# Fitting a helical minibinder to thiamine-phosphate synthase

How do you cover a surface that is oily in some places and charged in others? This site on bacterial thiamine-phosphate synthase 1, an enzyme of vitamin B1 biosynthesis, mixes aromatic rings, prolines and methionines with charged side chains and a loop of exposed backbone. A binder has to displace water from the nonpolar patches while providing partners for any polar groups it buries.

Target sequence: MNLTIYLITDDKYFKDRDLFNTIEQALQGGVTAVQYRFENKTTRQMYEELVKLRELTRKYNADLVVNDRVDLALAVEADGVHIGKDDLPPEVVRKIVGDKMYIGYTANSLEEVKRAQELPVDYIGFGSIYHTSTKENYKLVGVEALKEAVKISQKPIVCIGGIMPYRVPEVVRAGCRNIAVSSGILGFADVKKAAESIKRAYQETLRMLMLMGKV

Starting sequence of the 70-residue minibinder: MKLSKEERKEILEKLEEAKEELQKEVKYNLDKLQEYRKSGDYELMDKVNPPSMDGNYIVYFIKDLQEALR

In silico complex, binder last:
């Protein structure tokens, strides 16, 4: 499981761009894992894309994670499946997949992080760390909560929500080592360079923390 | 590093001045990044990403160096 630079797809970034060429550019830029997440595709379309994506991610030694669809994750031998509160319960998903793949789970508060310690899940996606436009439902957790989530969790934390290249040093300094990004890579014209900028910011921040004796 | 108290104070002041000036440039580029993100102009996003990211990283480096010198 390597979620260091974790690309999450979204329908809006593929209206005018080829899915596979765009994801290959991100992989060339240093993405270590890809979550396949789309809301406007048929099951057949998703399966056919995932078959090709499995081959592409294997070429770059990157992880493939399927959002929501446990059946599709099994069908293409994905490395993991990611679920939230409105999806199948984690215990049910673990029973279906066994030890064949890892399970990610979404938490939107420190209380949910604490409860997730007792669930049969392998990583916790914690967010939203930042805003993108307006506050809605007060689900903004922020960097201070991220620091605390990293301290209290026995499971790897993946920080998610509003992460752009310039924000990477802040989340790494907060103690997060797995960075989920969508618009922070896919919202740029040169996707490879956007991924490279995230990788560079991560590596340089971690190197500086090591030099200062903070990690 | 064996600096006099006066030399250390002077270096810290120069680092603070450099940091403040860089932060202004970073803020300018971040404001442009937000503007271009709203308009959906991916080409302009590419132009402001390097100066906003590199500038922000250097700000963190200056902060760490000041902490080490205090």
């Amino acid at each position: 499981m390597n979620l260091t630079i974790y690309l999450i797809t979204d329908d809006k970034y593929f209206k005018d761009r080829d899915l596979f060429n765009t994801i290959e550019q991100a992989l060339q830029g240093g993405v270590t894992a890809v979550q396949y997440r789309f809301e406007n595709k048929t099951t057949r379309q998703m399966y056919e894309e995932l078959v090709k994506l499995r081959e592409l991610t294997r070429k770059y030694n990157a992880d493939l994670v399927v959002n929501d669809r446990v059946d599709l994750a099994l069908a293409v031998e994905a490395d993991g499946v990611h679920i939230g509160k409105d999806d199948l319960p984690p215990e049910v998903v673990r029973k279906i997949v066994g030890d064949k793949m890892y399970i990610g789970y979404t938490a939107n508060s420190l209380e949910e992080v604490k409860r997730a310690q007792e669930l049969p899940v392998d990583y916790i996606g914690f967010g939203s760390i930042y805003h993108t436009s307006t506050k809605e439902n007060y689900k903004l957790v922020g960097v201070e909560a991220l620091k605390e989530a990293v301290k209290i969790s026995q499971k790897p934390i993946v920080c998610i929500g509003g992460i752009m290249p310039y924000r990477v040093p802040e989340v790494v300094r907060a103690g997060c080592r797995n960075i989920a990004v969508s618009s922070g890579i896919l919202g740029f014209a040169d996707v490879k360079k956007a991924a490279e900028s995230i990788k560079r910011a991560y590596q340089e921040t971690l190197r500086m923390l090591m030099l200062m004796g903070k990690v | 590093m064996k600096l006099s108290k006066e030399e250390r104070k002077e270096i810290l002041e120069k680092l603070e001045e450099a940091k403040e000036e860089l932060q202004k440039e970073v803020k300018y580029n971040l404001d442009k990044l937000q503007e271009y993100r709203k308009s959906g102009d991916y080409e302009l996003m590419d132009k402001v990403n390097p100066p906003s990211m590199d500038g922000n990283y250097i700000v963190y480096f200056i902060k760490d160096l000041q902490e080490a010198l205090r």

Every structure and outcome here was predicted by computer, and none was measured. Each mutant was made from, and compared with, the best design so far, called the parent.

The binder's second helix made most of the starting contacts. It ran from the target loop around F188, past a ridge formed by the target's P165, Y166 and P169, to a far end near the target's M208, M212 and K214.

## The far end and the first helix

The D64→E/E67→W mutant was predicted to associate far less readily than its parent, the starting design. Binder D64 had formed salt bridges with target R173 and K214 and rested against M212, while binder E67 also paired with K214. The mutant could not be placed reliably. Lengthening one acid and replacing the other with a bulky ring may have disrupted this charged cluster.

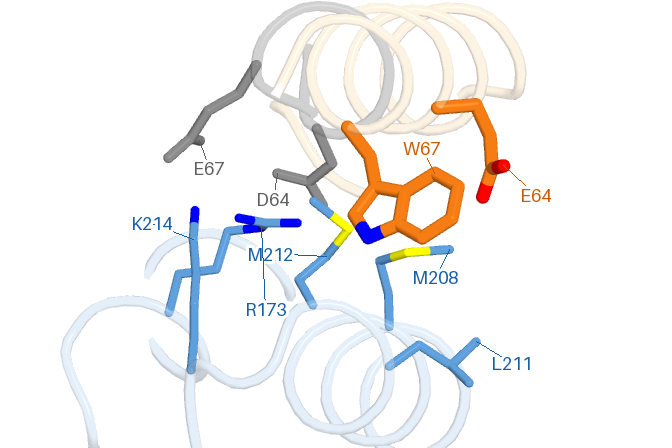
D64→E/E67→W laid onto the parent's pose near target R173, M212 and K214, with old side chains in gray, new ones in orange and target residues in blue. Throughout, dashed lines are the polar contacts of just the one model drawn; the discussion ignores those that don't recur across predictions.

With F61→W in the binder, predicted binding stayed about level, and the parent was retained. The phenylalanine had touched target M208, and tryptophan reached E204 as well. Binder Y57 also picked up target P169, and binder L65 met M208. There was apparently room for a larger ring, but the added contacts brought no clear benefit.

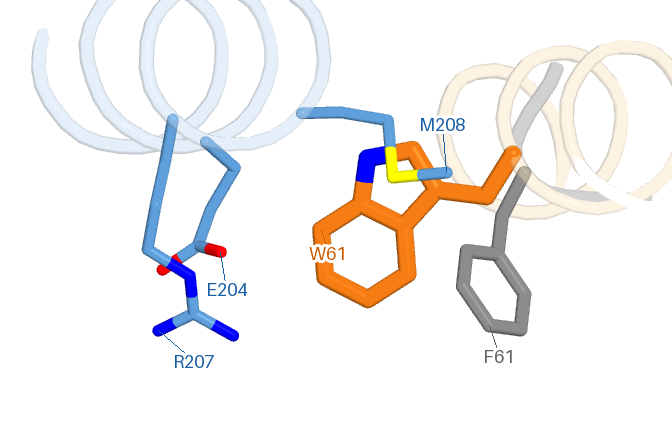
F61→W beside target E204, R207 and M208.

For this binder, R37→Y was computed to hinder binding severely. From the first helix, the arginine had hydrogen-bonded to target S183 while sitting near the like charge of target R167. Tyrosine would remove that repulsion, yet no trustworthy pose emerged. Its broad, rigid ring may have fitted poorly where a flexible chain had been.

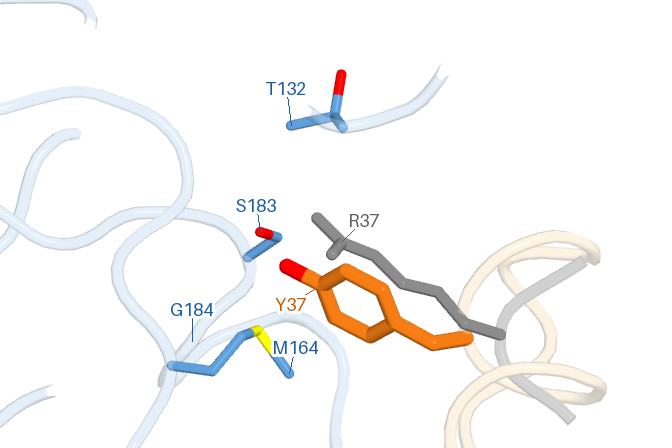
R37→Y overlaid on the parent's pose, with target T132, M164, S183 and G184.

## The ridge and the neighboring target helix

N56→R seemed to diminish predicted affinity sharply. The binder's asparagine had made a hydrogen bond to the backbone of target Y166, whereas the arginine's placement was uncertain. A long, charged side chain is plausibly hard to accommodate so close to a largely nonpolar ridge.

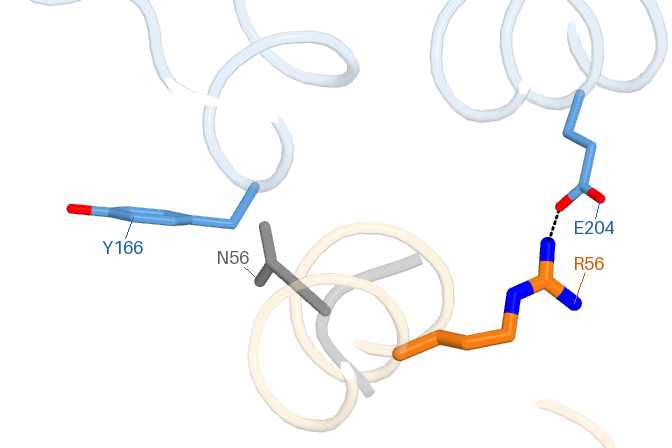
N56→R with target Y166 and E204.

For modelled binding, Y57→K/Y60→E was very harmful. Binder Y57 had lain against target E204, and binder Y60 against target P169 and R173. The mutant's contacts could not be read with confidence. Trading both rings for charged chains probably cost packing surface and raised the price of shedding water, though either change could have dominated.

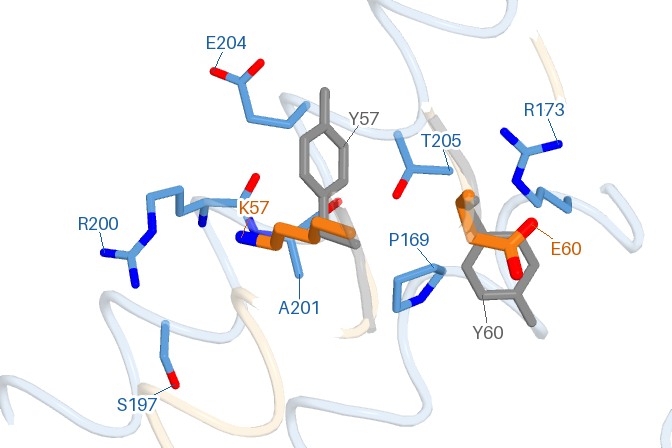
Y57→K/Y60→E superimposed on the parent's pose, near target P169, R173 and E204.

The F61→H mutant was expected to associate less readily than the parent. Phenylalanine had covered target M208, and the histidine version had no dependable pose. Since tryptophan had been tolerated here, the likely problem was that a smaller, more polar ring made a poorer partner for methionine.

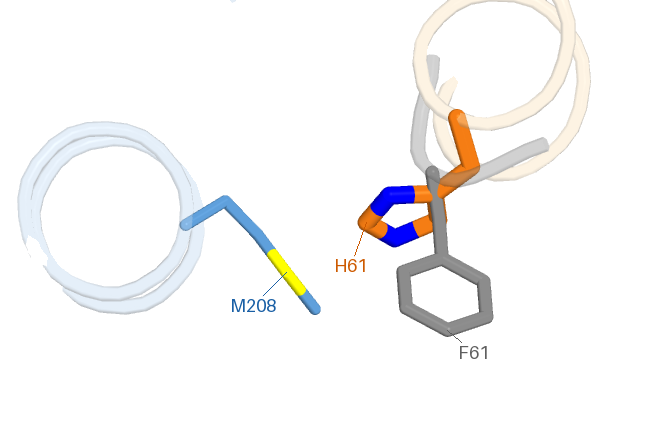
F61→H next to target M208.

When the binder carried Y60→Q/D64→N, predicted binding went down steeply. The changes removed the ring lying on target P169 and R173 and the charge paired with target R173 and K214, leaving the complex uncertain. Neutral amides can form hydrogen bonds, but they offer neither a broad aromatic face nor a salt bridge. Either loss might explain the result.

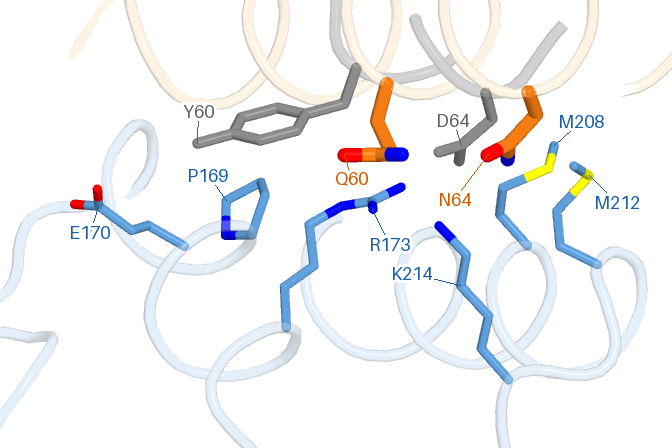
Y60→Q/D64→N laid onto the parent's pose, with target P169, R173, M212 and K214.

In the prediction, S52→L helped binding greatly. The binder's serine had only grazed target Y166, whereas leucine settled against the ring, presumably shielding its nonpolar face from water. Binder R37 also gained contact with target M164. The advantage held even though binder M53 lost touch with target S197 and binder D64 lost its salt bridge to K214. This mutant replaced the starting design as the parent.

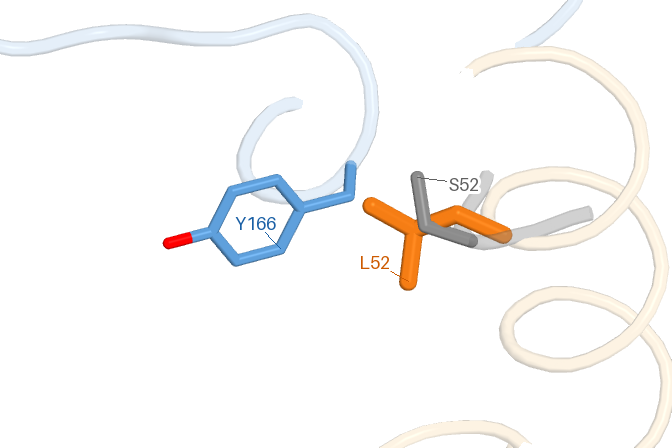
S52→L beside target Y166.

M53→A/Y57→V appeared to enhance computed affinity, and both changes were carried forward. Alanine kept the methionine's contact with target P165 but gave up Y166. Valine retained the tyrosine's contacts in this parent, target E204 and M208, and added P169 and A201.

Elsewhere, binder L33 reached target Y166 and F188, and binder Y60 reached E170. Binder R37 no longer sat against target M164 or near R167, and binder Y42 left target Y13. The smaller side chains may have let the helices seat differently, although neither change was tested alone.

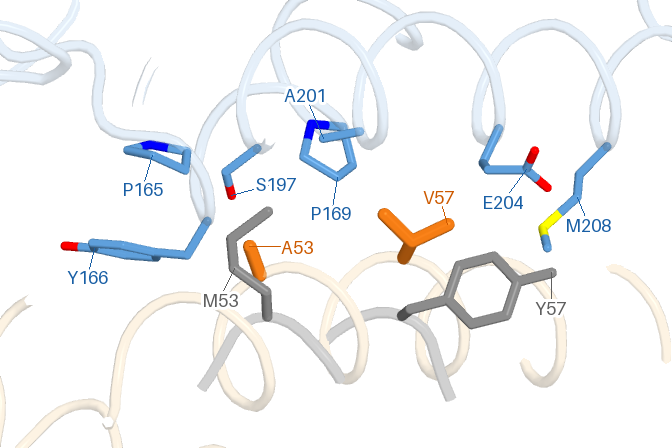
M53→A/Y57→V among target P165, Y166, P169, A201, E204 and M208.

## The loop and the adjoining ridge

For predicted binding, D46→I was highly damaging. The binder's aspartate had hydrogen-bonded to the backbone of target A189 and D190. Isoleucine instead touched target F188, K193 and A194, while binder L33, R37 and Y42 lost their respective contacts with F188, S183 and A189. A hydrocarbon side chain cannot accept hydrogen bonds, and its new packing apparently could not compensate.

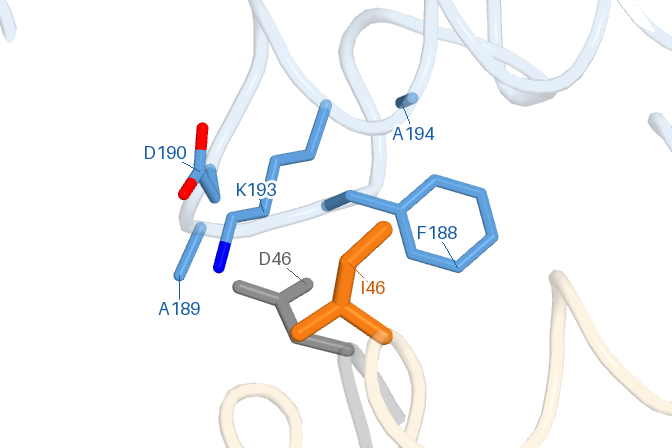
D46→I with target F188, A189, D190, K193 and A194.

The N49→V mutant was modelled as associating much less readily than the parent. Valine still lay against target P165 and F188, but the asparagine's hydrogen bond to S197 was gone. Binder L33 also lost target F188, and binder R37 its bond to S183. This suggested that the position needed suitable polar geometry as well as packing.

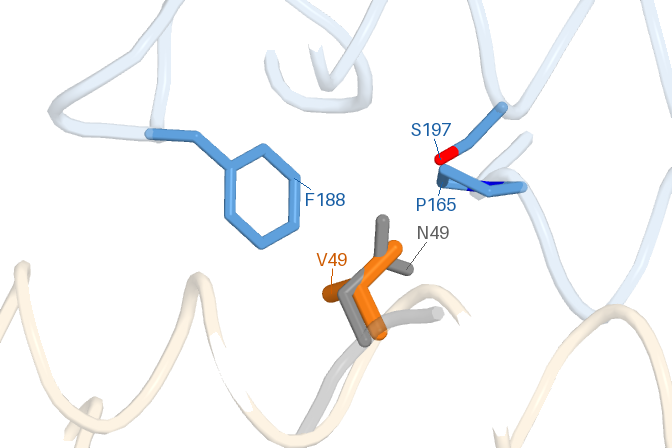
N49→V with target P165, F188 and S197.

With L52→M, computed binding fell a long way. Both side chains touched target Y166, so that contact alone did not explain the drop. However, binder L33 lost Y166, and binder R37 and Y42 lost target S183 and A189, respectively. Branched leucine may have supported the surrounding fit better than flexible methionine.

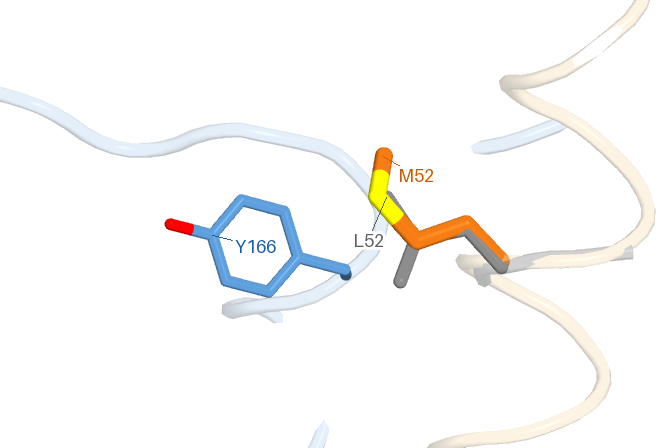
L52→M next to target Y166.

## Along the length of the interface

For this binder, V57→T was roughly neutral for predicted binding, so valine stayed. Valine had touched target P169, A201, E204 and M208, while threonine kept only M208. The two have nearly the same branched shape, which may have mattered more than the individual contacts.

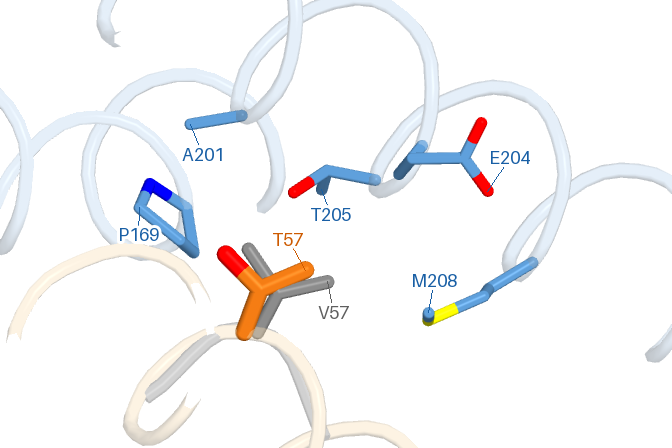
V57→T among target P169, A201, E204, T205 and M208.

Y42→D seemed to lower modelled affinity. Both residues rested on target A189, and the only contact lost was a distant one, between binder Y60 and target E170. The contacts did not offer a clear explanation, though an acid might be unwelcome beside a target loop that already carries D190.

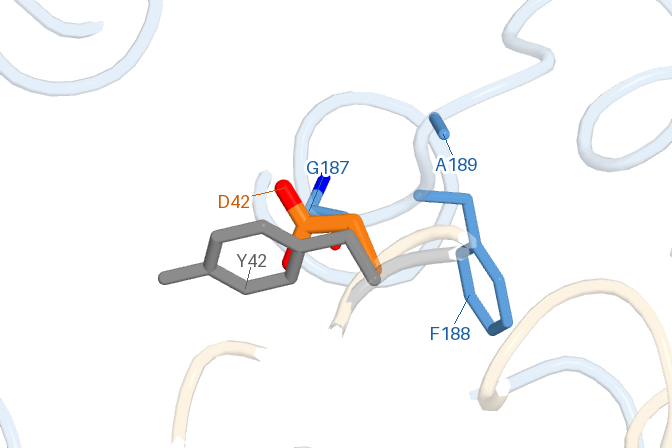
Y42→D beside target G187, F188 and A189.

The combination E43→L/N49→H/V57→I was predicted to be harmful to binding. Binder position 43 only brushed target A189 before and after. Histidine kept target F188 and the hydrogen bond to S197 but exchanged P165 for K193 and A194. Isoleucine held target A201 and E204 while losing P169 and M208, and binder R37 lost its bond to S183. Poorer coverage of the ridge's prolines may have contributed, but no single change could be blamed.

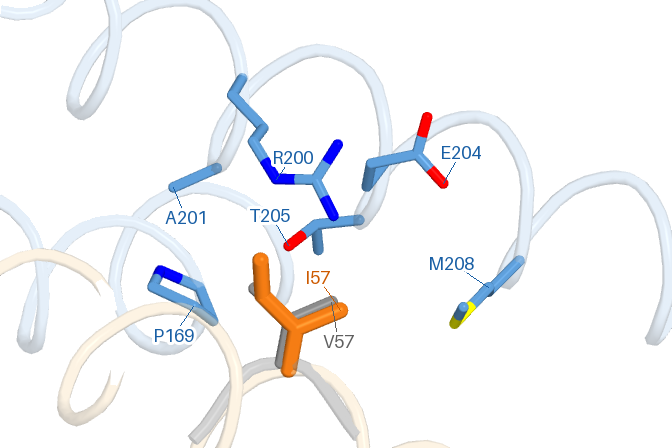
The V57→I change with target P169, A201, E204 and M208.

The D54→T/D64→P mutant was expected to bind far less readily than the parent. Binder D54 had paired with target R200, and binder D64 with R173 and, in this parent, K214 again. No convincing arrangement was found for the mutant. Besides the lost charges, proline lacks the backbone hydrogen used in helical bonding and may have distorted the binder itself.

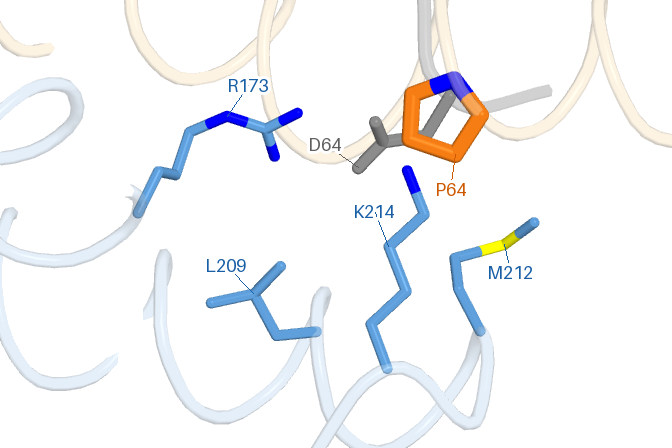
The D64→P change overlaid on the parent's pose, near target R173, L209, M212 and K214.

When R37→E/Y42→K/N56→V was introduced, predicted binding went up, and this mutant became the parent. Glutamate gave up the arginine's bond to target S183 and had no persistent target partner. Lysine extended position 42's contact from target A189 to G187 and F188, despite the nearby positive charge of R17, and binder E43 settled onto A189. Valine exchanged the hydrogen bond to target Y166's backbone for packing against P169.

Fuller coverage of the loop and ridge could explain the gain, though the changes were not separated. The lost hydrogen bonds were evidently dispensable in this combination.

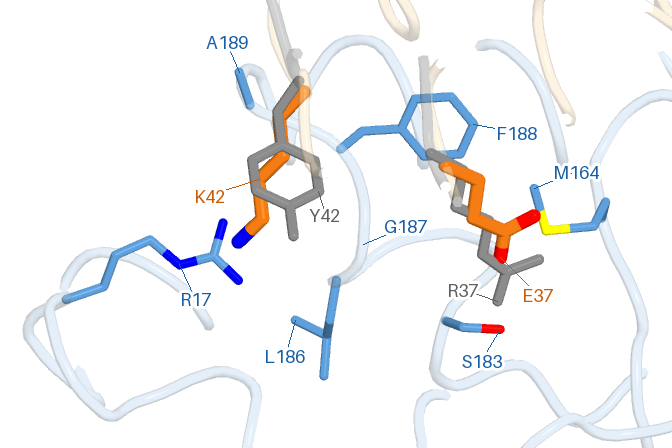
The R37→E and Y42→K changes with target R17, S183, G187, F188 and A189.

A53→Y/D54→E/L65→I seemed to leave predicted affinity about intact, and the parent was kept. Tyrosine reached beyond target P165 to Y166, S197, R200 and A201. Glutamate lost the aspartate's salt bridge to R200, while isoleucine kept the leucine's contact with target M212. Binder D46 and V57 also lost packing against target D190 and A201, respectively. Gains and losses may have cancelled, or each may have mattered little.

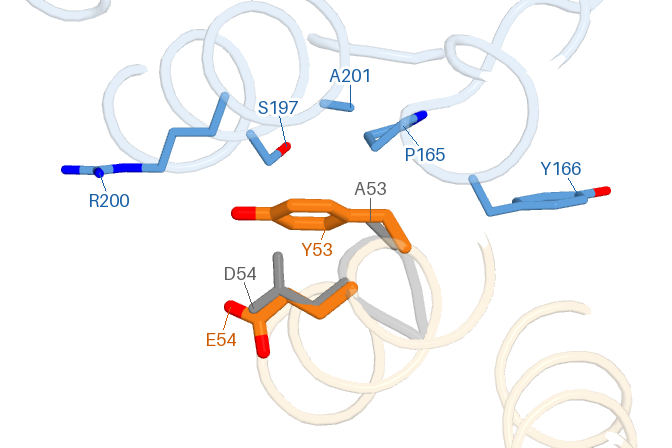
The A53→Y and D54→E changes with target P165, Y166, S197, R200 and A201.

## The whole interface

The best design in the series carried R37→E/Y42→K/S52→L/M53→A/N56→V/Y57→V. It was predicted to bind far better than the start, and its interface was modelled with confidence.

Final sequence: MKLSKEERKEILEKLEEAKEELQKEVKYNLDKLQEYEKSGDKELMDKVNPPLADGVVIVYFIKDLQEALR

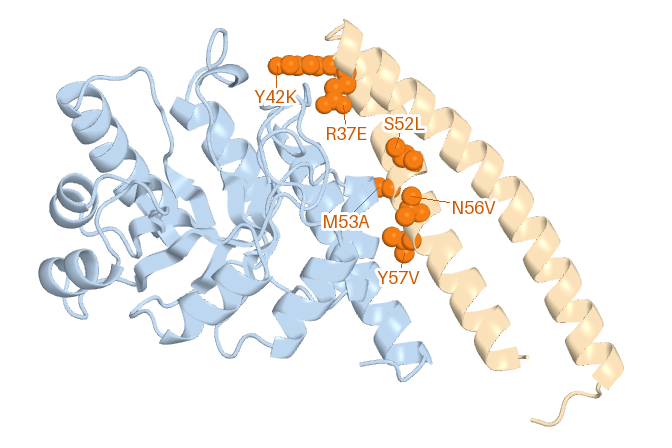
The final complex, with the target in pale blue, the binder in pale orange and side chains that differ from the start as orange spheres.

The predictions favored a nonpolar center flanked by well-placed polar groups. In the center, the clearest preference was leucine at binder position 52 against target Y166, where both serine and methionine fared far worse. Alanine at 53 and valines at 56 and 57 covered the target's prolines, though their gains came only in combinations. Threonine was tolerated at 57, as was tyrosine at 53 alongside other changes.

At the loop, the predictions favored binder D46 for hydrogen bonds to the backbone of target A189 and D190, and binder N49 for bonding to target S197 while touching P165 and F188. At the far end, they favored binder Y60 against target P169 and R173, a large hydrophobic ring at 61 against target M208, and the binder acids D64 and E67 facing the target's R173 and K214 patch. The evidence for 60, 64 and 67 came from paired changes.

The choices to avoid, by the same predictions, were branched hydrocarbons at binder positions 46 and 49, tyrosine at 37, aspartate at 42, arginine at 56, histidine at 61 and, probably, proline within the binding helix.